Fitting a minibinder to an arginine-rich site on a MarR regulator

A surface crowded with arginines poses an awkward chemical problem. Their charged tips are already well served by water, and their long side chains lose freedom when a partner holds them still. A binder has to repay those costs while also fitting the nonpolar groups nearby. Here the surface belongs to a MarR family winged helix-turn-helix transcriptional regulator from Novosphingobium, and the binder is a helical protein of 72 residues. All structures and effects described here come from computation, with none measured in an experiment.

The target sequence: MHQRLCVCTTMRRATRALTRAYDEALAPFGITVQQFAILRDIQRAGTIPLPRLAEGLVMDRTSLYRALPPLEREGLLVLESPSPRSRTATLTPAGQQRVQDANPAWEALQTRILGAMQPGEWDQMQSSADRLATQLSSGTL

The starting binder: MEFETLDEFFEYMEENLDEYEEFIEAFSRDALELYEKEGGGSEEAAEEADYKLFEGARLLDEIEQEAKAAAQ

Backbone model:
């Protein structure tokens, strides 16, 4: 008999396990998976306004803004003010190198996780999760 | 504890530095709510609220670093 856990608990369990696995894979590089995602998205953009960065990462502004000062203190990015009320982020050469160094470990774990699934299984999971998130945000549920 | 503006929230936080763990939780909830309230009127208001939110996050980081140094 399958034990049916609630939707929230099921997703949280998977998310916590994934985060732990990625953090372990990235630990030799001194960054968490959240930090890696932040740095990688800045690298892909070049220079990016902080509100745009939060949107692309699907992070609350407060969560992102709390995560940035430690990265700046470590010398991986710089925060600039192109106007008095605007902030942008850009990677330093050290930040660019950190992403480049960590990326193979991230990709190896990504490949391992996807390889453990049945063909098409991740695509279906992603589609279902995206549809659920959209329906909840729009109030159609 | 209720604040009408981001300035009130961050002034209170600055005056109560020894409670920074409570402000970590409040920042994620209460400051974000104030940001959305203050920034809803115009692009200019949104930019100003966003700037205050970021400066508040920097202040929270400084408080946390001072607390860690004092514990050593």

The starting binder meets the target with its third and fourth helices. Each mutant carries substitutions chosen by a script, and is built from and compared with the best design so far.

The first mutant changes serine 28 to aspartate, leucine 32 to glutamate and phenylalanine 54 to tryptophan. On the third helix, Ser28 grazes target Thr62 and Arg66, and Leu32 rests on target Asp60 and Thr62. On the fourth, Phe54 lies against target Leu50, Tyr65, Leu79 and Arg87. The mutant is predicted to bind more tightly, and all three substitutions are kept. Binder Asp28 forms a salt bridge with target Arg66, Glu32 makes only light contact, and Trp54 adds target Leu68 and Pro69 to the old ring's partners. Both the charge pair and the larger ring may help.

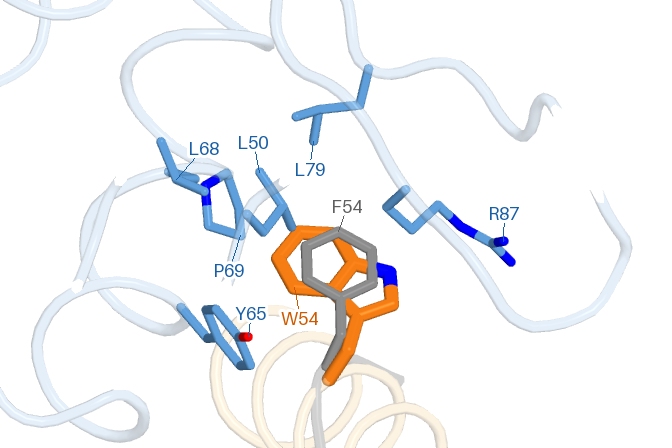
Phenylalanine 54 to tryptophan, with the old side chain gray, the new one orange and target residues, including Leu50, Tyr65 and Leu79, blue. The close-ups each come from a single predicted structure, whose polar contacts are dashed; only those that persist from model to model count as bonds in the text.

Next come isoleucine 24 to proline and glutamate 55 to lysine. Ile24 only brushes target Arg66, while Glu55 pairs with target Arg87. The predicted effect is strongly positive, making this the best design so far. Neither new residue keeps a steady hold on the target, but other contacts shift. Binder Phe27 leaves the interface, Tyr20 meets target Arg66, and Asp28 trades its salt bridge for a hydrogen bond to target Ser63. Proline may reseat the third helix, though its share cannot be separated from the lysine's.

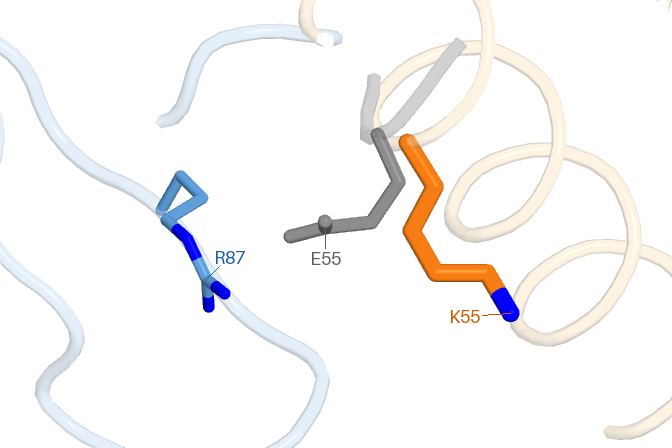
Glutamate 55 to lysine, beside target Arg87.

Tyrosine 35 to leucine is then paired with alanine 57 to tyrosine. Tyr35 hydrogen-bonds to target Arg61, and Ala57 sits against target Tyr65. Predicted binding is about the same, so neither is kept. Leu35 still touches target Arg61 without the hydrogen bond, and Tyr57 reaches target Thr62 and Arg66. A loss and a gain may cancel, or both may be small.

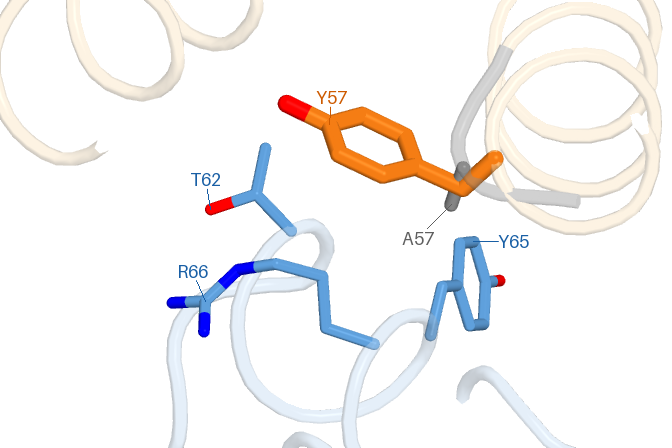
Alanine 57 to tyrosine, near target Thr62, Tyr65 and Arg66.

The fourth mutant changes aspartate 28 to asparagine, leucine 53 to phenylalanine and tryptophan 54 to threonine. Asp28 touches target Thr62 and Ser63, Leu53 lies on target Arg61 and Tyr65, and Trp54 covers the patch around target Leu50 and Leu79. The predicted effect is strongly negative, and no reliable bound arrangement emerges. Threonine is probably too small to replace the tryptophan ring, although the other substitutions could also contribute.

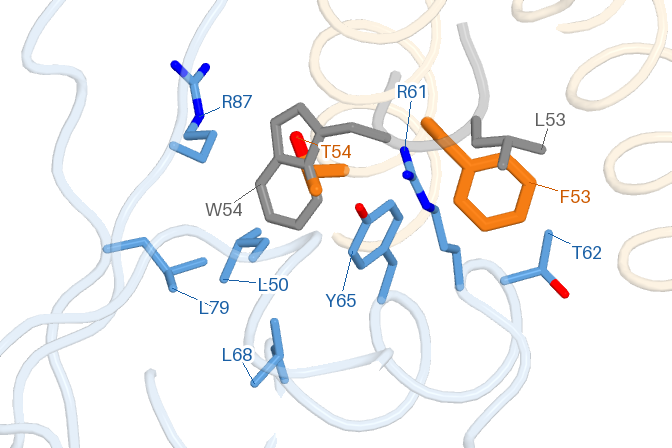
Tryptophan 54 to threonine and leucine 53 to phenylalanine, with target Leu50, Arg61, Tyr65 and Leu79.

Another trio is alanine 31 to asparagine, aspartate 50 to tyrosine and arginine 58 to glutamine. Ala31 skims target Thr62, Asp50 bonds with target Arg61 and Tyr65, and Arg58 pairs with target Glu72. This mutant is predicted to bind much more weakly, and its placement is too uncertain to read new contacts. Removing charged partners for both an acidic and a basic target residue is a plausible cause.

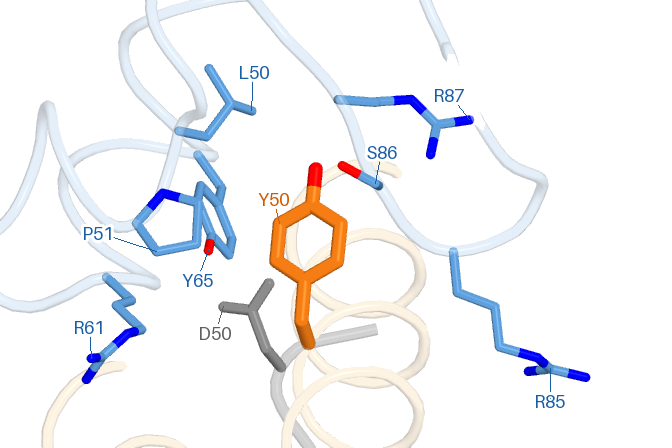
Aspartate 50 to tyrosine, among target residues including Arg61, Tyr65 and Arg85.

Farther along the fourth helix come aspartate 61 to glycine and glutamine 65 to isoleucine. Asp61 touches target Pro69 and forms a salt bridge with target Arg73, which Gln65 also contacts. The predicted effect is large and negative. Ile65 lies against target Pro69, Pro70 and Arg73, but the salt bridge is gone. Glycine may cost twice, by removing a charge and by loosening the helix.

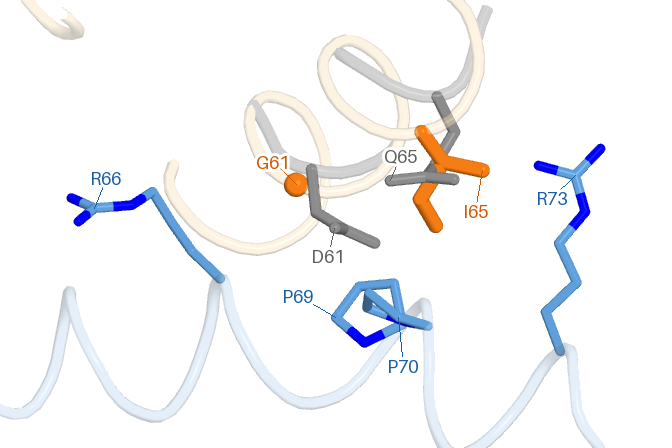
Glutamine 65 to isoleucine and aspartate 61 to glycine near target Pro69 and Arg73, with the old binder laid onto the new pose.

The seventh mutant combines alanine 57 to tyrosine with glutamine 65 to isoleucine, replacing residues that touch target Tyr65 and Arg73, respectively. The predicted effect is neutral, and the best design so far stands. Tyr57 spreads across target Thr62, Tyr65 and Arg66, and Ile65 stays on target Arg73. Binder Glu48 and Tyr51 lose contacts with target Arg85, which may offset the added packing.

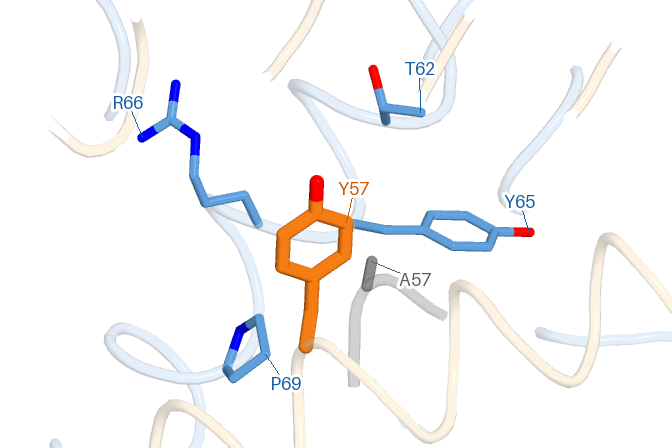
Alanine 57 to tyrosine, with target Thr62, Tyr65, Arg66 and Pro69.

Tyrosine 20 to phenylalanine arrives with glycine 56 to alanine and glutamine 65 to methionine. Tyr20, on the second helix, hydrogen-bonds to target Arg66, Gly56 has no lasting target contact, and Gln65 leans on target Arg73. The mutant is predicted to bind far more weakly. Met65 preserves its contact and Ala56 gains none, while Phe20 lets go of target Arg66. The missing hydroxyl may matter, as may crowding within the binder at position 56.

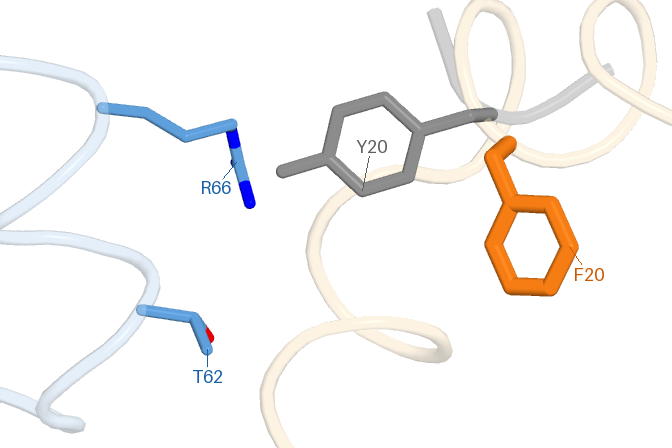
Tyrosine 20 to phenylalanine, near target Thr62 and Arg66.

Glutamate 43 to aspartate and leucine 59 to lysine alter two fourth-helix residues with no steady target partner. The predicted effect is positive, and both pass into the best design so far. The new residues also stay off the target, so the contacts do not explain the gain.

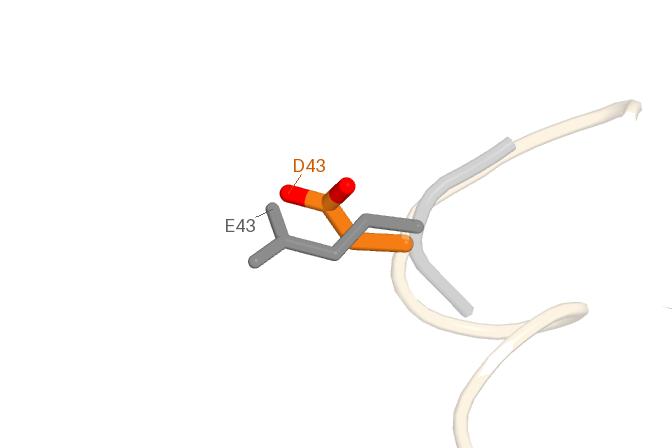
Glutamate 43 to aspartate, with no target residue close enough to draw.

The tenth mutant changes aspartate 30 to alanine, alanine 57 to tyrosine and aspartate 61 to glycine. Asp30 is outside the interface, Ala57 now touches target Tyr65 and Arg66, and Asp61 pairs with target Arg73. It is predicted to bind much more weakly. Tyr57 adds target Thr62, but Gly61 hardly reaches target Arg73, and binder Tyr20 and Asp28 lose contacts too. The missing charge at binder position 61 is again a suspect.

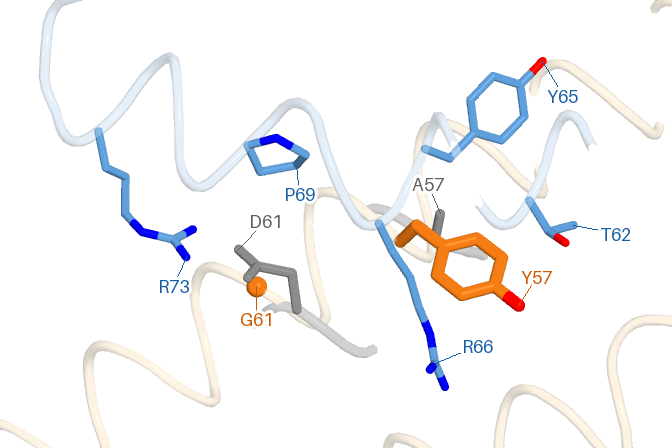
Alanine 57 to tyrosine and aspartate 61 to glycine, with target Tyr65, Arg66 and Arg73.

Alanine 26 to proline then accompanies alanine 57 to tyrosine. Ala26 has no regular target partner, whereas Ala57 meets target Tyr65 and Arg66. The predicted effect is strongly negative. Tyr57 settles on target Thr62 and Arg66, while binder Tyr20 loses target Arg66 and Asp28 loses target Ser63. Pro26 stays off the target but may distort the third helix.

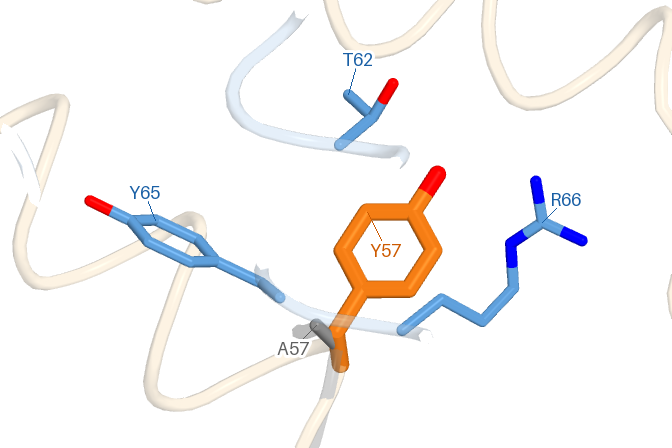
Alanine 57 to tyrosine, beside target Thr62, Tyr65 and Arg66.

The next mutant changes alanine 45 to aspartate, alanine 57 to tyrosine and glutamate 62 to arginine. Of the old residues, only Ala57 steadily touches the target, at Tyr65 and Arg66. Predicted binding is far weaker. Tyr57 adds target Thr62, the other two remain out of contact, and binder Asp28 parts from target Ser63. Swapping an acid for an arginine may be unfavorable near such a positive surface.

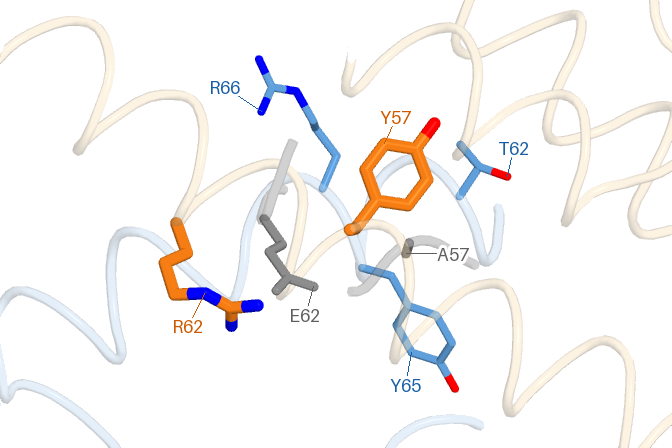
Alanine 57 to tyrosine and glutamate 62 to arginine, with target Thr62, Tyr65 and Arg66.

Alanine 57 to tyrosine and glutamate 62 to arginine are also tried by themselves, again replacing a residue on target Tyr65 and Arg66 and one with no steady partner. The predicted effect remains strongly negative, so the loss does not require Asp45 in the binder. Tyr57 makes the same contacts, and binder Asp28 again loses target Ser63. Since Tyr57 is tolerated in two earlier mutants, suspicion leans toward the charge reversal or the combination.

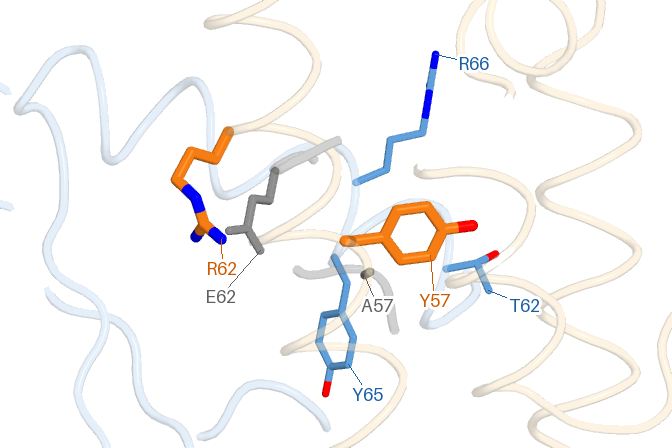
Target Thr62, Tyr65 and Arg66, shown with alanine 57 to tyrosine and glutamate 62 to arginine.

The fourteenth mutant joins aspartate 61 to glycine with glutamate 62 to arginine. Asp61 contacts target Pro69 and Arg73, while Glu62 holds nothing on the target. It is predicted to bind much more weakly. Binder Arg62 reaches target Pro69, and Gly61 merely grazes target Arg66. A new salt bridge from binder Glu64 to target Arg66 apparently cannot make up for removing two neighboring acids.

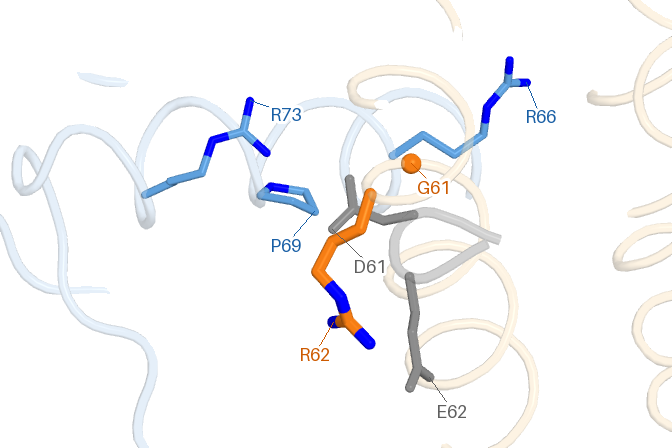
Aspartate 61 to glycine and glutamate 62 to arginine, near target Arg66, Pro69 and Arg73.

Glutamate 32 to tyrosine comes with arginine 58 to asparagine. By now Glu32 bonds to both the side chain and backbone of target Arg61, despite lying near the like charge of target Asp60. Arg58 pairs with target Glu72. The predicted effect is large and negative, with no dependable placement of the binder. The loss of both salt bridges is a likely reason.

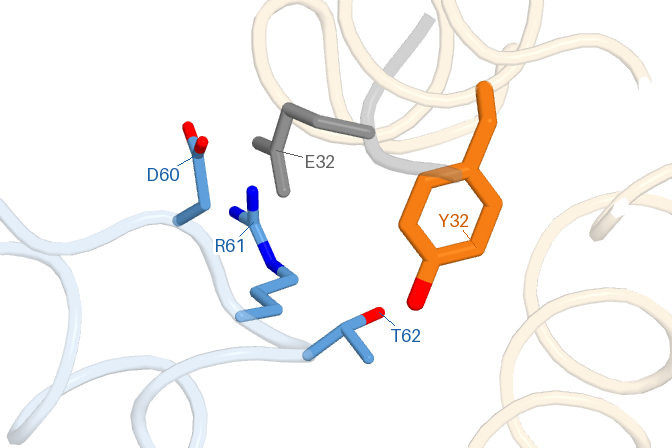
Glutamate 32 to tyrosine near target Asp60, Arg61 and Thr62, with the mutant laid onto the earlier design's pose.

Leucine 17 to phenylalanine and glutamine 65 to isoleucine follow. Leu17 brushes target Arg66 from the second helix, and Gln65 rests on target Arg73. Predicted binding is essentially unchanged, and neither is kept. Each new residue makes much the same contact as the old one, which suggests that binder position 65 does not need an amide.

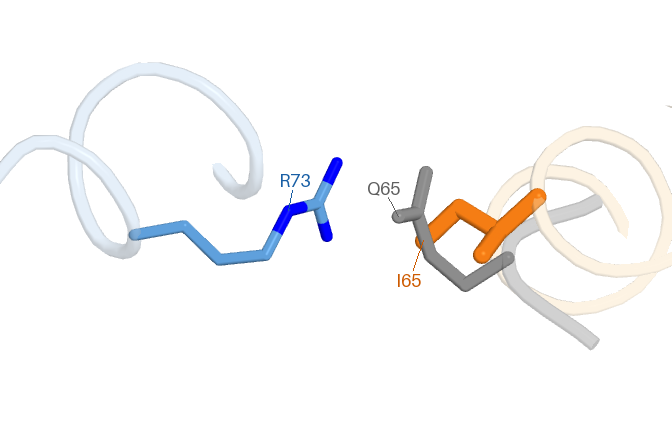
Glutamine 65 to isoleucine, beside target Arg73.

Another mutant combines alanine 45 to aspartate, alanine 57 to tyrosine and aspartate 61 to glycine. Ala45 lies off the interface, Ala57 meets target Tyr65 and Arg66, and Asp61 pairs with target Arg73. It is predicted to bind far more weakly, and its contacts cannot be trusted. The result fits the other Gly61 mutants, all of which give up that salt bridge.

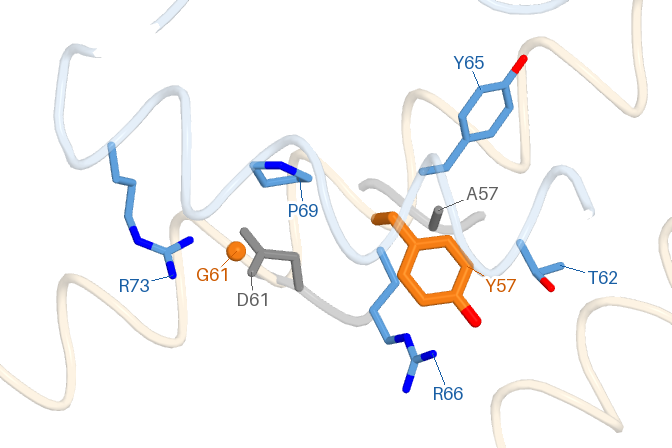
Alanine 57 to tyrosine and aspartate 61 to glycine, near target Tyr65, Pro69 and Arg73.

Tyrosine 20 to phenylalanine is next tried with alanine 57 to tyrosine. Both old residues touch target Arg66, and Ala57 also touches target Tyr65. The predicted effect is strongly negative. Both new rings contact target Arg66, but hydrogen bonds vanish between binder Asp28 and target Ser63, and between binder Glu32 and the backbone of target Arg61. The pair may unsettle this polar network.

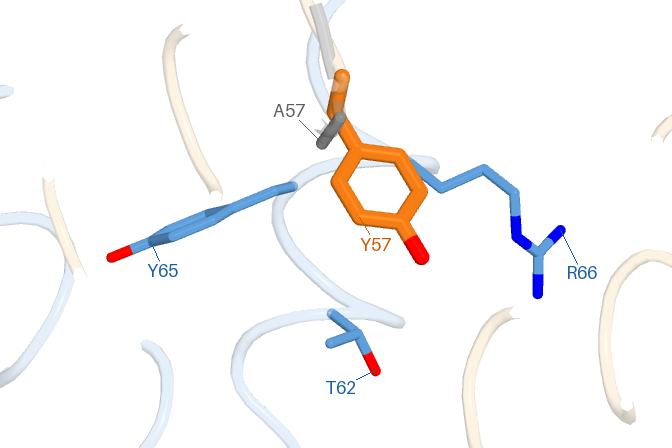
Alanine 57 to tyrosine, alongside target Thr62, Tyr65 and Arg66.

Tyrosine 35 to glutamate and glutamine 65 to tyrosine replace residues lying on target Arg61 and Arg73, respectively. The mutant is predicted to bind more weakly. Glu35 gains a salt bridge with target Arg61, and the new tyrosine stays on target Arg73, so the contacts offer no clear explanation. Another acid may add little where binder Glu32 already pairs with the same arginine.

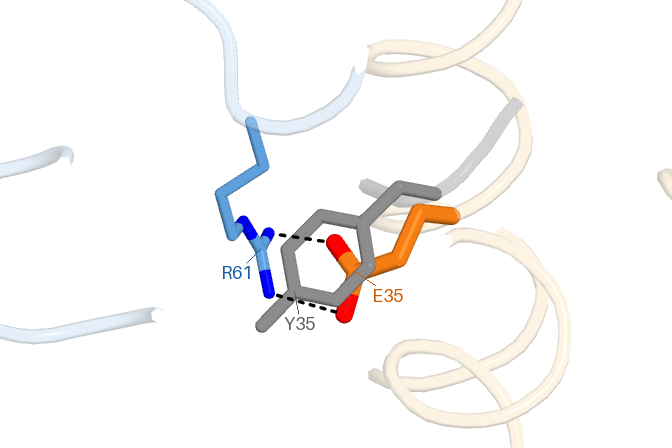
Tyrosine 35 to glutamate, beside target Arg61.

The best design overall is the ninth mutant, which is predicted to bind much more tightly than the start and has a confidently modelled interface. Its new residues are Pro24, Asp28, Glu32, Asp43, Trp54, Lys55 and Lys59.

Its sequence: MEFETLDEFFEYMEENLDEYEEFPEAFDRDAEELYEKEGGGSDEAAEEADYKLWKGARKLDEIEQEAKAAAQ

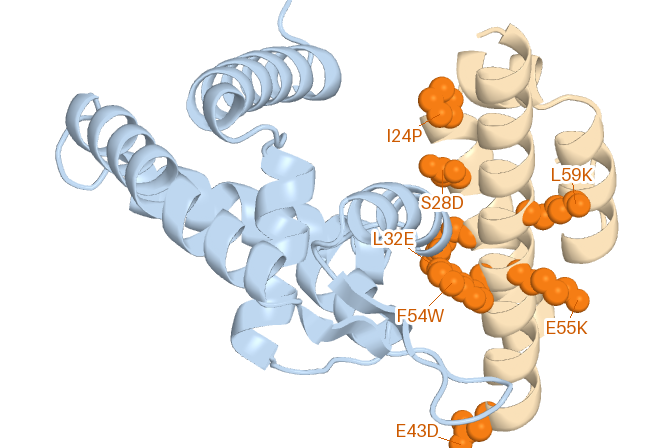
The final complex, with the target pale blue, the binder pale orange and side chains that differ from the start as orange spheres.

Against this target, the predictions favor a nonpolar center surrounded by well-placed polar groups. The center is a large aromatic at binder position 54, over target Leu50, Tyr65, Leu79 and Arg87, supported by binder Leu53 and Ala57. Around it, binder acids at 32, 48 and 61 meet target Arg61, Arg85 and Arg73, and binder Arg58 answers target Glu72. Binder Asp28 and Asp50 hydrogen-bond to target Ser63 and Tyr65, while binder Tyr20 and Glu21 attend to target Arg66. Because the substitutions come in groups, the importance of each residue is an inference.

The predictions disfavor mutants that shrink binder position 54, remove the charge at 58 or 61, drop the hydroxyl at 20 or put arginine at 62. Isoleucine is tolerated at 65, and tyrosine at 57 never comes with a gain. Proline accompanies a large gain at 24 and a large loss at 26, so its placement needs care. Overall, the predictions favor keeping the aromatic center and its polar surroundings intact over adding bulk for more contact.